# Nanobody substitutions against a MafI family immunity protein

The target is a MafI family immunity protein from Actinacidiphila bryophytorum, possibly a single domain of it.

Target sequence: MRKMFEFLRRGDRLAARDRVARRLREANELLAPEHGYGAVAVDTYLVHYRLGEAFDCLVEISGDEEPPRFWSLLGDSLADLTAFPALGVPKAGNAEECRRRRHLSEG

Starting nanobody (VHH): EVQLVESGGGLVQAGGSLRLSCAASGSLSNVEFIGWYRQAPGKQRVVVASISSDGDIRYSNSVKGRFTISRDNAKNTVYLQMNSLKPEDTAVYYCWLIKKSKRNYWGQGTQVTVSS

Computed backbone of the complex, before any changes:
């Protein structure tokens, strides 16, 4: 029983890791072309599973005209990173900016 | 400033091997990542292999088991050993370096062509 719970718990974390990596990669593909060098840094963080740092980089290089899907992907990723802090904890300011930008894109 | 100079590209038959070199010079403090990207004709630039400042080494799935990245800190040089080459590995290979400030540096690239 204990080994099964530990296996399921590890599986949940690995699933969250893979979801975040996929969503952040998709968000990176939505960035405007002028951010190309910053987008390369994000890809590198993602390959190394530095998910909090990839999230931070995306928020910091984003502009005013990113589509609502960009912020939806980041917001969903933030939920997983909050639930599984071992995957990487974003900077508090970037998490707040993401929530603000997502809220604005919904209204 | 940082300067990156790639060498070692060329034409090779499928199944063959090549070793790429990247000599780094200039201000090499605060490097977060160094590695290799490639760009195939008509495609975007994609990561091949990367070394973090902590020594963590990662590869794209398409090259795992065939390519090996390594470094020689005494020479400030990074290598990409490419074995079992396939025509789909044909691309311009770029050395790149990312500092903790997120500043990126790229070499001019070296062409690798794999014929069948």
């Amino acid at each position: 029983m204990r080994k099964m719970f530990e296996f399921l718990r590890r599986g949940d974390r690995l699933a969250a890791r893979d979801r975040v990596a996929r969503r952040l990669r998709e968000a990176n593909e939505l960035l405007a072309p002028e951010h190309g060098y910053g987008a390369v840094a994000v890809d590198t963080y993602l390959v190394h599973y530095r998910l909090g740092e990839a999230f931070d980089c995306l928020v910091e290089i984003s502009g005013d005209e990113e589509p609502p899907r960009f912020w939806s992907l980041l917001g969903d990723s933030l939920a997983d990173l909050t639930a599984f802090p071992a995957l990487g904890v974003p900077k508090a300011g970037n998490a707040e900016e993401c929530r603000r930008r997502r809220h604005l894109s919904e209204g | 400033e940082v300067q990156l100079v790639e060498s070692g590209g060329g034409l090779v038959q499928a199944g063959g091997s090549l070793r790429l070199s990247c000599a780094a010079s200039g201000s090499l403090s605060n490097v977060e990542f160094i590695g290799w990207y490639r760009q195939a004709p008509g495609k975007q630039r994609v990561v091949v292999a990367s070394i973090s400042s902590d020594g963590d080494i990662r590869y794209s799935n398409s090259v795992k088991g065939r390519f090996t990245i390594s470094r020689d800190n005494a020479k400030n040089t990074v290598y990409l050993q490419m074995n079992s080459l396939k025509p789909e590995d044909t691309a311009v290979y770029y050395c790149w370096l990312i500092k903790k400030s997120k500043r990126n540096y790229w070499g001019q690239g070296t062409q690798v062509t794999v014929s069948s």

The site is a helical stretch from target Tyr37 to His48, together with the loops on either side. Numbering is sequential along each chain, not by an antibody scheme. Target residues are marked as such, and all others are the nanobody's.

All structures and binding changes here are computational predictions, not measurements. Each candidate is made from and compared with the working design, the best one so far.

1. Phe33Tyr + Ser50Ala + Asp56Ser + Arg58Lys. Phe33 in CDR1 lies against target Thr44, Tyr45, His48 and Arg50. In CDR2, Ser50 and Asp56 hydrogen-bond to target His48, and Arg58 rests on target Val47 and His48. The set is computed to be strongly unfavorable and is dropped. No reliable pose emerges. Disturbing so many partners of one histidine may be the cause.

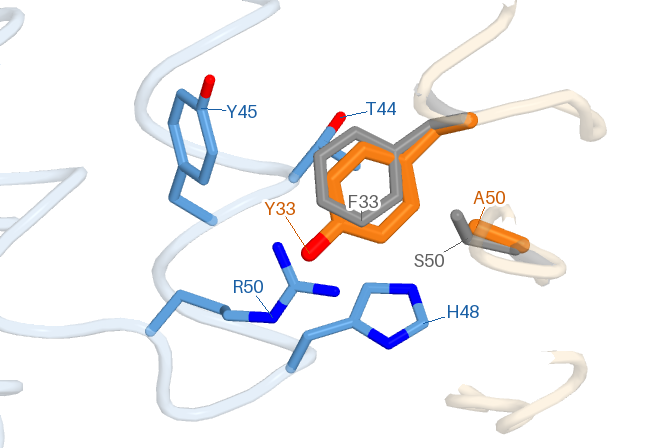
Phe33Tyr and Ser50Ala overlaid on the earlier pose near target Thr44, Tyr45, His48 and Arg50, with old side chains gray, new ones orange and target residues blue. Here and below, any dashes link polar atoms that lie close in one sampled model; the discussion ignores those that don't recur across predictions.

2. Asp56Ser + Arg58Leu + Ile98Phe + Asn104Asp. The CDR2 pair contacts target His48, while in CDR3 Ile98 touches target Ala41 and Asn104 touches target Tyr37. This candidate comes out behind in the prediction and is set aside. Its placement is too uncertain to single out a substitution.

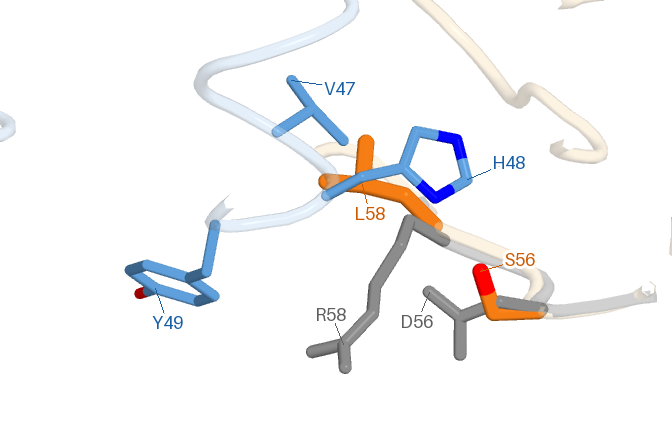
Arg58Leu and Asp56Ser overlaid on the earlier pose near target Val47, His48 and Tyr49.

3. Phe33Trp. The original ring sits among target Thr44, Tyr45, His48 and Arg50. The substitution is predicted to destabilize the complex severely, so Phe33 stays. There is no dependable pose, but the larger indole probably does not fit this enclosed spot.

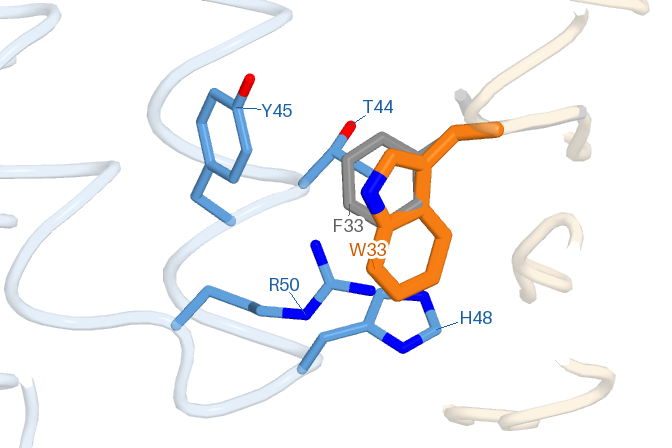
Phe33Trp overlaid on the earlier pose among target Thr44, Tyr45, His48 and Arg50.

4. Glu32Tyr + Ser50Ala + Asp56Glu + Ile98Asn. Glu32 in CDR1 hydrogen-bonds to target Tyr45 and forms a salt bridge with target Arg50. Ser50 and Asp56 bond to target His48, and Ile98 meets target Ala41. The candidate falls far behind in the prediction and is discarded. It cannot be placed with confidence. Like the first candidate it lacks the Ser50 hydroxyl, a possible but unisolated cause.

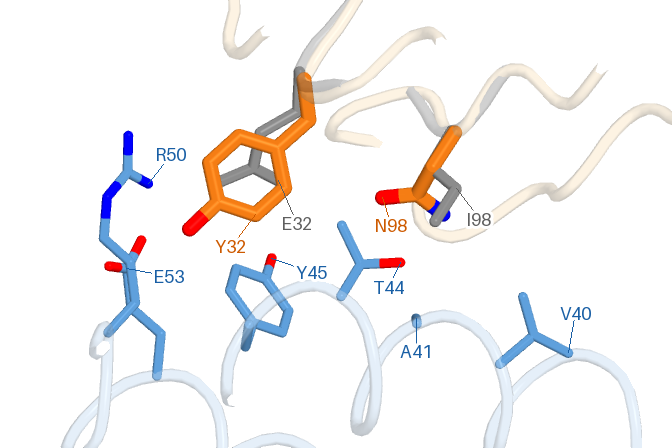
Glu32Tyr and Ile98Asn overlaid on the earlier pose near target Ala41, Tyr45 and Arg50.

5. Arg58Gly. The arginine lies across target Val47 and His48. Removing it is computed to be favorable, and this becomes the working design. Glycine hardly reaches either residue, but Ser50 gains a backbone hydrogen bond to target His48. The long side chain may have kept CDR2 from settling against the histidine.

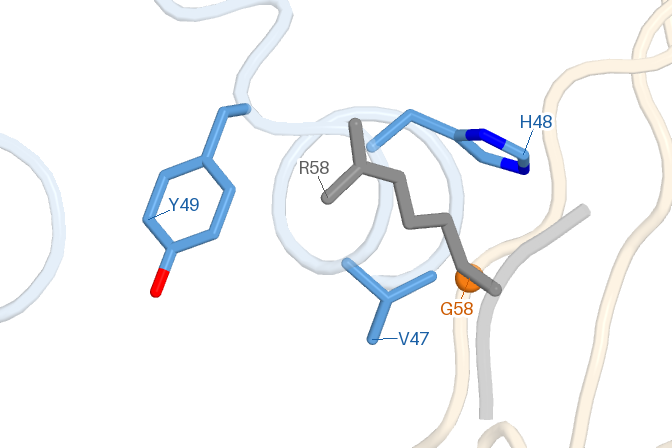
Arg58Gly beside target Val47, His48 and Tyr49.

6. Ser52Ala. This CDR2 serine only grazes target His48 and Arg50. Alanine comes out ahead in the prediction and is kept. Its own contacts are just as faint. Elsewhere, Ile98 gains contact with target Tyr37, Trp96 loses target Ala41, and Glu32 no longer lies against target Tyr45 or near the like charge of target Glu53. A small resettling may be responsible, since the local contacts do not explain the gain.

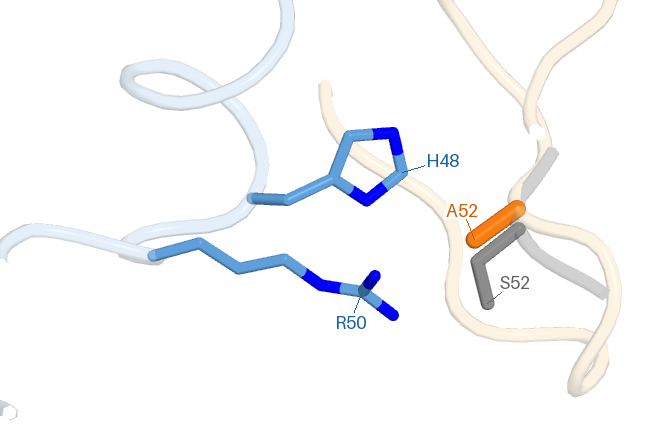
Ser52Ala near target His48 and Arg50.

7. Phe33Tyr + Asp54Tyr + Tyr59Val + Asn104Leu. Phe33 occupies its spot by target Thr44 and His48, and Asp54 in CDR2 forms a salt bridge with target Arg50. Tyr59 and Asn104 merely brush target Val47 and Tyr37, respectively. The combination is predicted to stabilize the complex, and all four carry forward. Both new tyrosines hydrogen-bond to target Arg50, Leu104 covers target Gly36, Tyr37 and Val40, and Val59 stays marginal. Framework Tyr37 trades its hydrogen bonds to target Val40 and Thr44 for one to target Asp43, framework Arg45 reaches target His35, and Glu32 loses its bond to target Tyr45. Added nonpolar contact and the new hydrogen bonds could both help, though no one substitution can be credited.

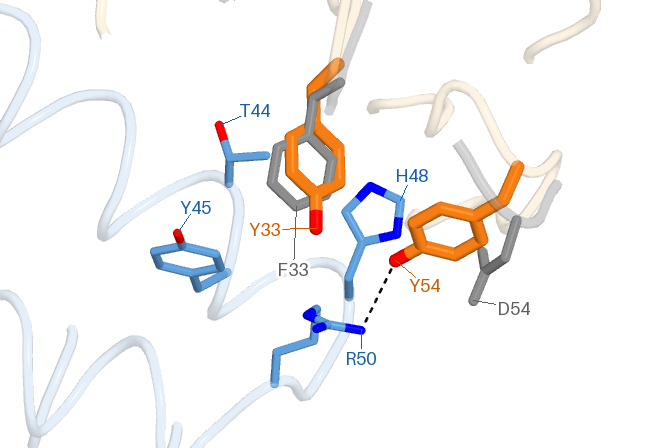
Phe33Tyr and Asp54Tyr near target Thr44, Tyr45, His48 and Arg50.

8. Ser101Asn. Ser101 in CDR3 has no lasting contact with the target. The prediction is essentially unchanged, and serine stays. Asparagine finds no partner either, as expected for a position off the interface.

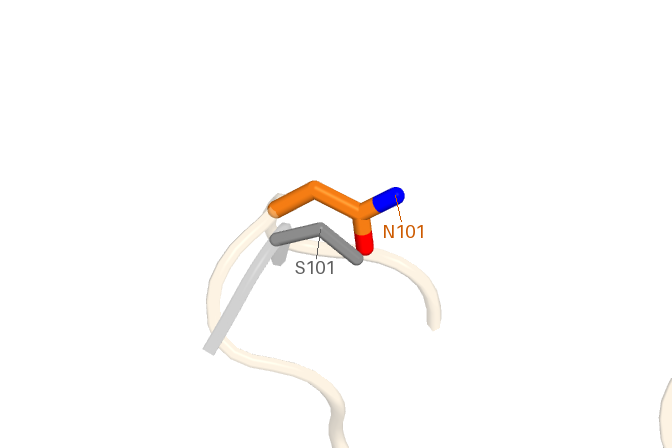
Ser101Asn, with no target residue close enough to be drawn.

9. Ile57Leu. Ile57 in CDR2 is at the fringe of target His48. The swap is computed to be neutral and is not adopted. Leucine, similar in size and character, is equally peripheral.

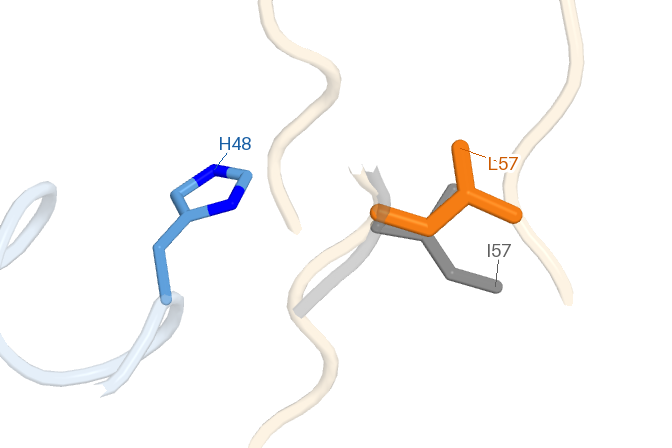
Ile57Leu near target His48.

10. Asp56Gly. The aspartate hydrogen-bonds to target His48. This candidate comes out level in the prediction, so Asp56 remains. Glycine gives up that bond, and Tyr54 loses its bond to target Arg50. Both therefore seem dispensable here, perhaps because water can satisfy the same polar groups.

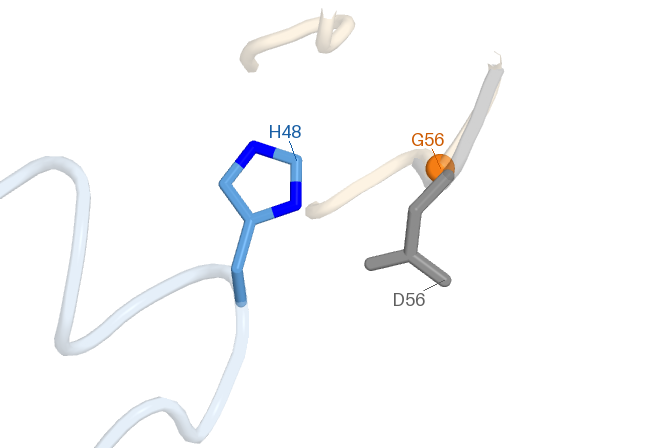
Asp56Gly near target His48.

11. Tyr33Met + Ile51Thr + Tyr54Phe + Gly58Arg. Both tyrosines hydrogen-bond to target Arg50, and Tyr33 also rests on target Thr44 and His48. Ile51 and Gly58 scarcely touch target His48. The set is computed to be highly unfavorable and is dropped. The pose shifts: Met33 lies on target Thr44, Tyr45 and His48, Phe54 loses steady contact, and Arg58 bonds to the backbone of target Val47. Glu32 regains its bonds to target Tyr45 and Arg50 but again nears target Glu53, while framework contacts with target Asp43 and His35 disappear. Losing both hydroxyls and restoring bulk at 58 plausibly contribute.

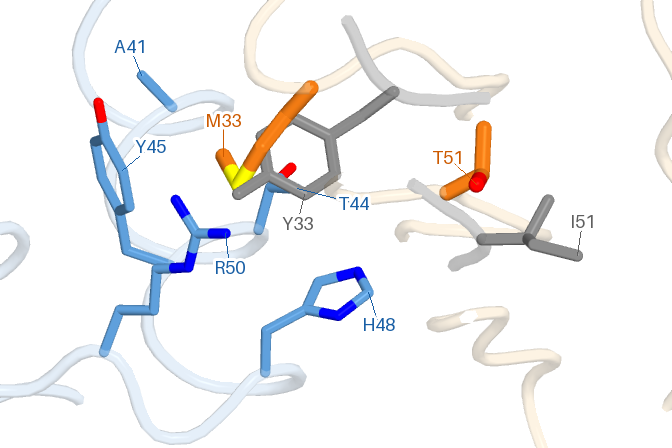
Tyr33Met and Ile51Thr near target Thr44, Tyr45, His48 and Arg50.

12. Glu32Phe + Ser50Asn + Gly58Arg + Ile98Ser. Glu32 now only skims target Tyr45, as Gly58 does target Val47 and His48. Ser50 bonds to target His48, and Ile98 lies on target Tyr37 and Val40. Together the changes are predicted to destabilize the complex greatly, and none is kept. No trustworthy pose results. Crowding of the histidine by two larger residues is one possible reason.

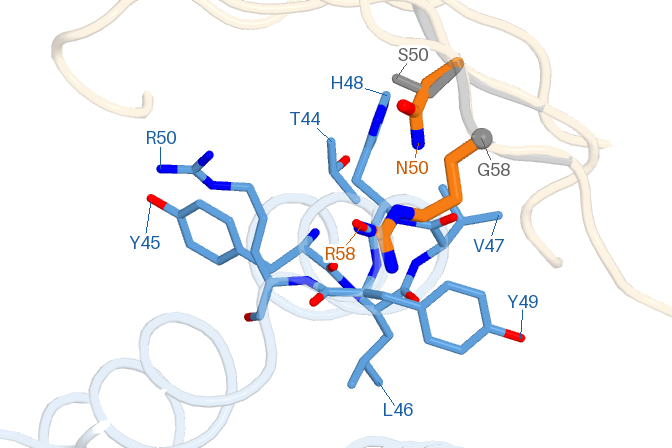
Gly58Arg and Ser50Asn overlaid on the earlier pose near target Val47, His48 and Tyr49.

13. Ala52Lys. Alanine makes only glancing contact with target His48. The computed binding hardly moves, and Ala52 stays. Lysine puts a positive charge near target Arg50, and Tyr54 loses its bond to that arginine. The contacts do not explain why this costs so little.

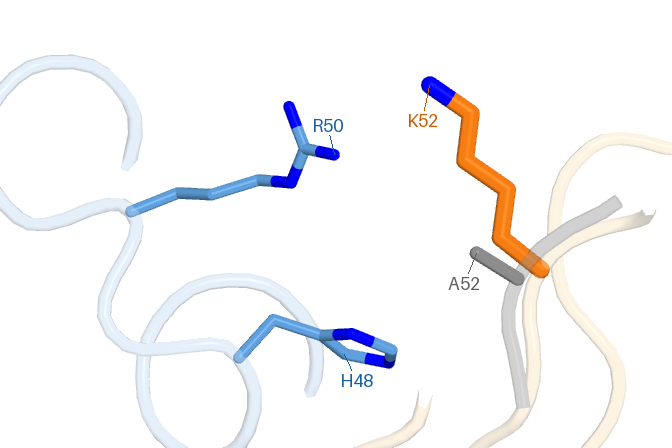
Ala52Lys near target His48 and Arg50.

14. Trp96Tyr. Trp96 in CDR3 presses on target Val40 and Thr44. Tyrosine comes out ahead in the prediction and joins the working design. It keeps the valine contact and hydrogen-bonds to the threonine. Tyr33 also gains contact with target Tyr45, and Arg45 adds a backbone hydrogen bond to target His35. A smaller ring with a hydroxyl likely suits this partly nonpolar, partly polar patch.

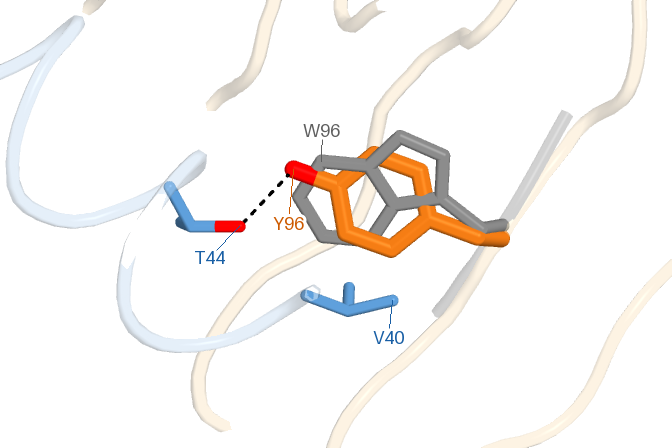
Trp96Tyr against target Val40 and Thr44.

15. Ile57Leu. With Tyr96 in place, Ile57 still has little contact with target His48. The prediction again shows no real difference, and isoleucine is retained. Leucine remains too marginal to add anything.

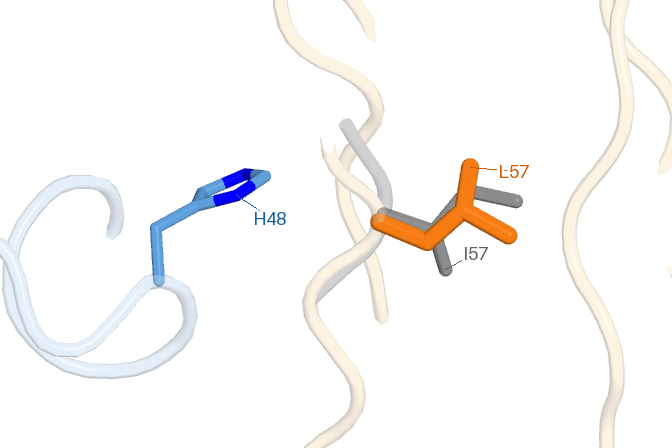
Ile57Leu beside target His48.

16. Leu104Ile. Leucine spans target Gly36, Tyr37 and Val40. Its isomer is computed to be unfavorable, so Leu104 stays. Isoleucine holds only target Tyr37, and the pose shifts. The framework picks up contacts with target Glu29 and Val40, but Tyr37 loses target Asp43 and Arg45 loses its backbone bond to target His35. Branching closer to the backbone probably fits this surface less well.

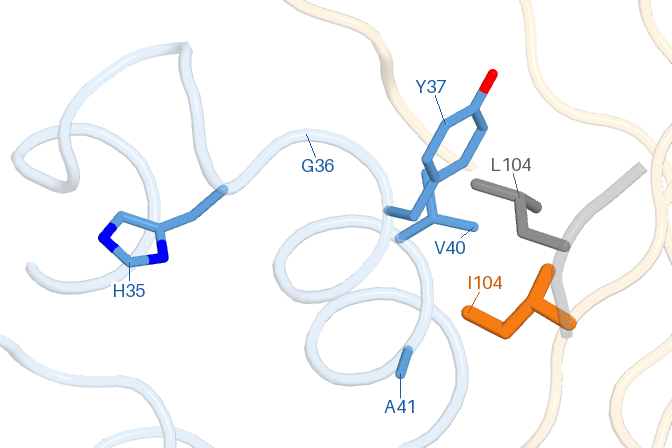
Leu104Ile near target His35, Gly36, Tyr37 and Val40.

17. Ile98Leu. Ile98 rests on target Tyr37 and Ala41. Predicted stability is about the same, and the substitution is not taken up. Leucine additionally reaches target Val40 and Thr44, so touching more residues does not by itself improve the prediction.

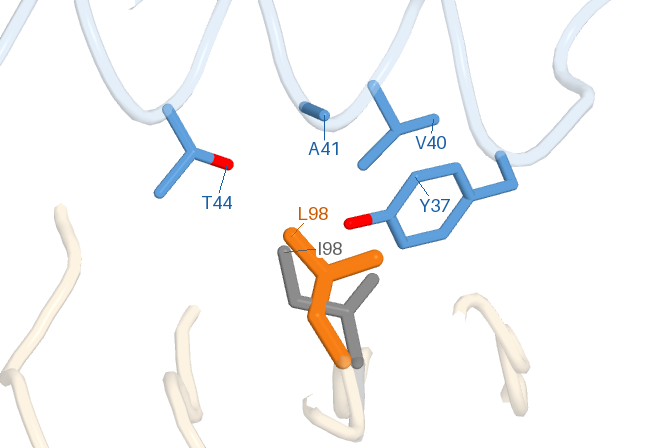
Ile98Leu among target Tyr37, Val40, Ala41 and Thr44.

The best design overall is candidate 14, which carries Phe33Tyr + Ser52Ala + Asp54Tyr + Arg58Gly + Tyr59Val + Trp96Tyr + Asn104Leu. It comes out far ahead of the starting nanobody in the prediction, with a confidently modelled interface.

Final sequence: EVQLVESGGGLVQAGGSLRLSCAASGSLSNVEYIGWYRQAPGKQRVVVASIASYGDIGVSNSVKGRFTISRDNAKNTVYLQMNSLKPEDTAVYYCYLIKKSKRLYWGQGTQVTVSS

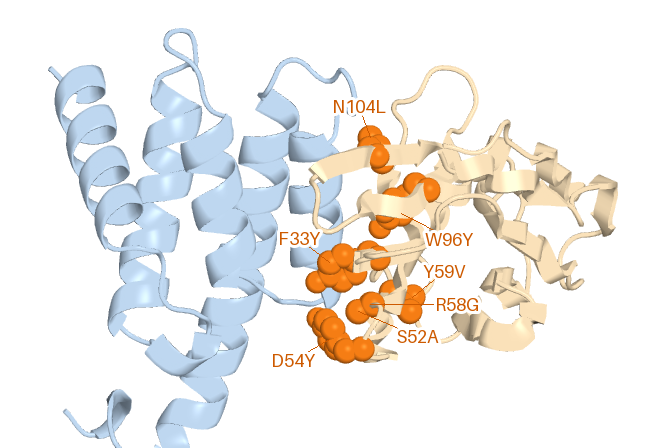
The final complex, with the target pale blue, the nanobody pale orange and side chains that differ from the start as orange spheres.

Along the helix, the predictions favor well-fitted nonpolar cover over target Gly36, Tyr37, Val40 and Ala41: leucine at 104, isoleucine or leucine at 98, and framework Trp106. Tyrosine at 96 adds a hydrogen bond to target Thr44. Framework Tyr37, Arg45 and Val47 extend the interface to target Asp43, His35 and Val47.

Around target His48 and Arg50, the predictions favor a single aromatic ring at 33, with tyrosine in the best design, and glycine at 58. Ser50 appears worth keeping as a partner for the histidine, although it is only ever replaced alongside other residues. Alanine is preferred to serine at 52, while positions 56, 57 and 101 tolerate the single substitutions tried. The predictions argue against tryptophan at 33, arginine at 58, isoleucine at 104, and changing several neighbors of target His48 at once.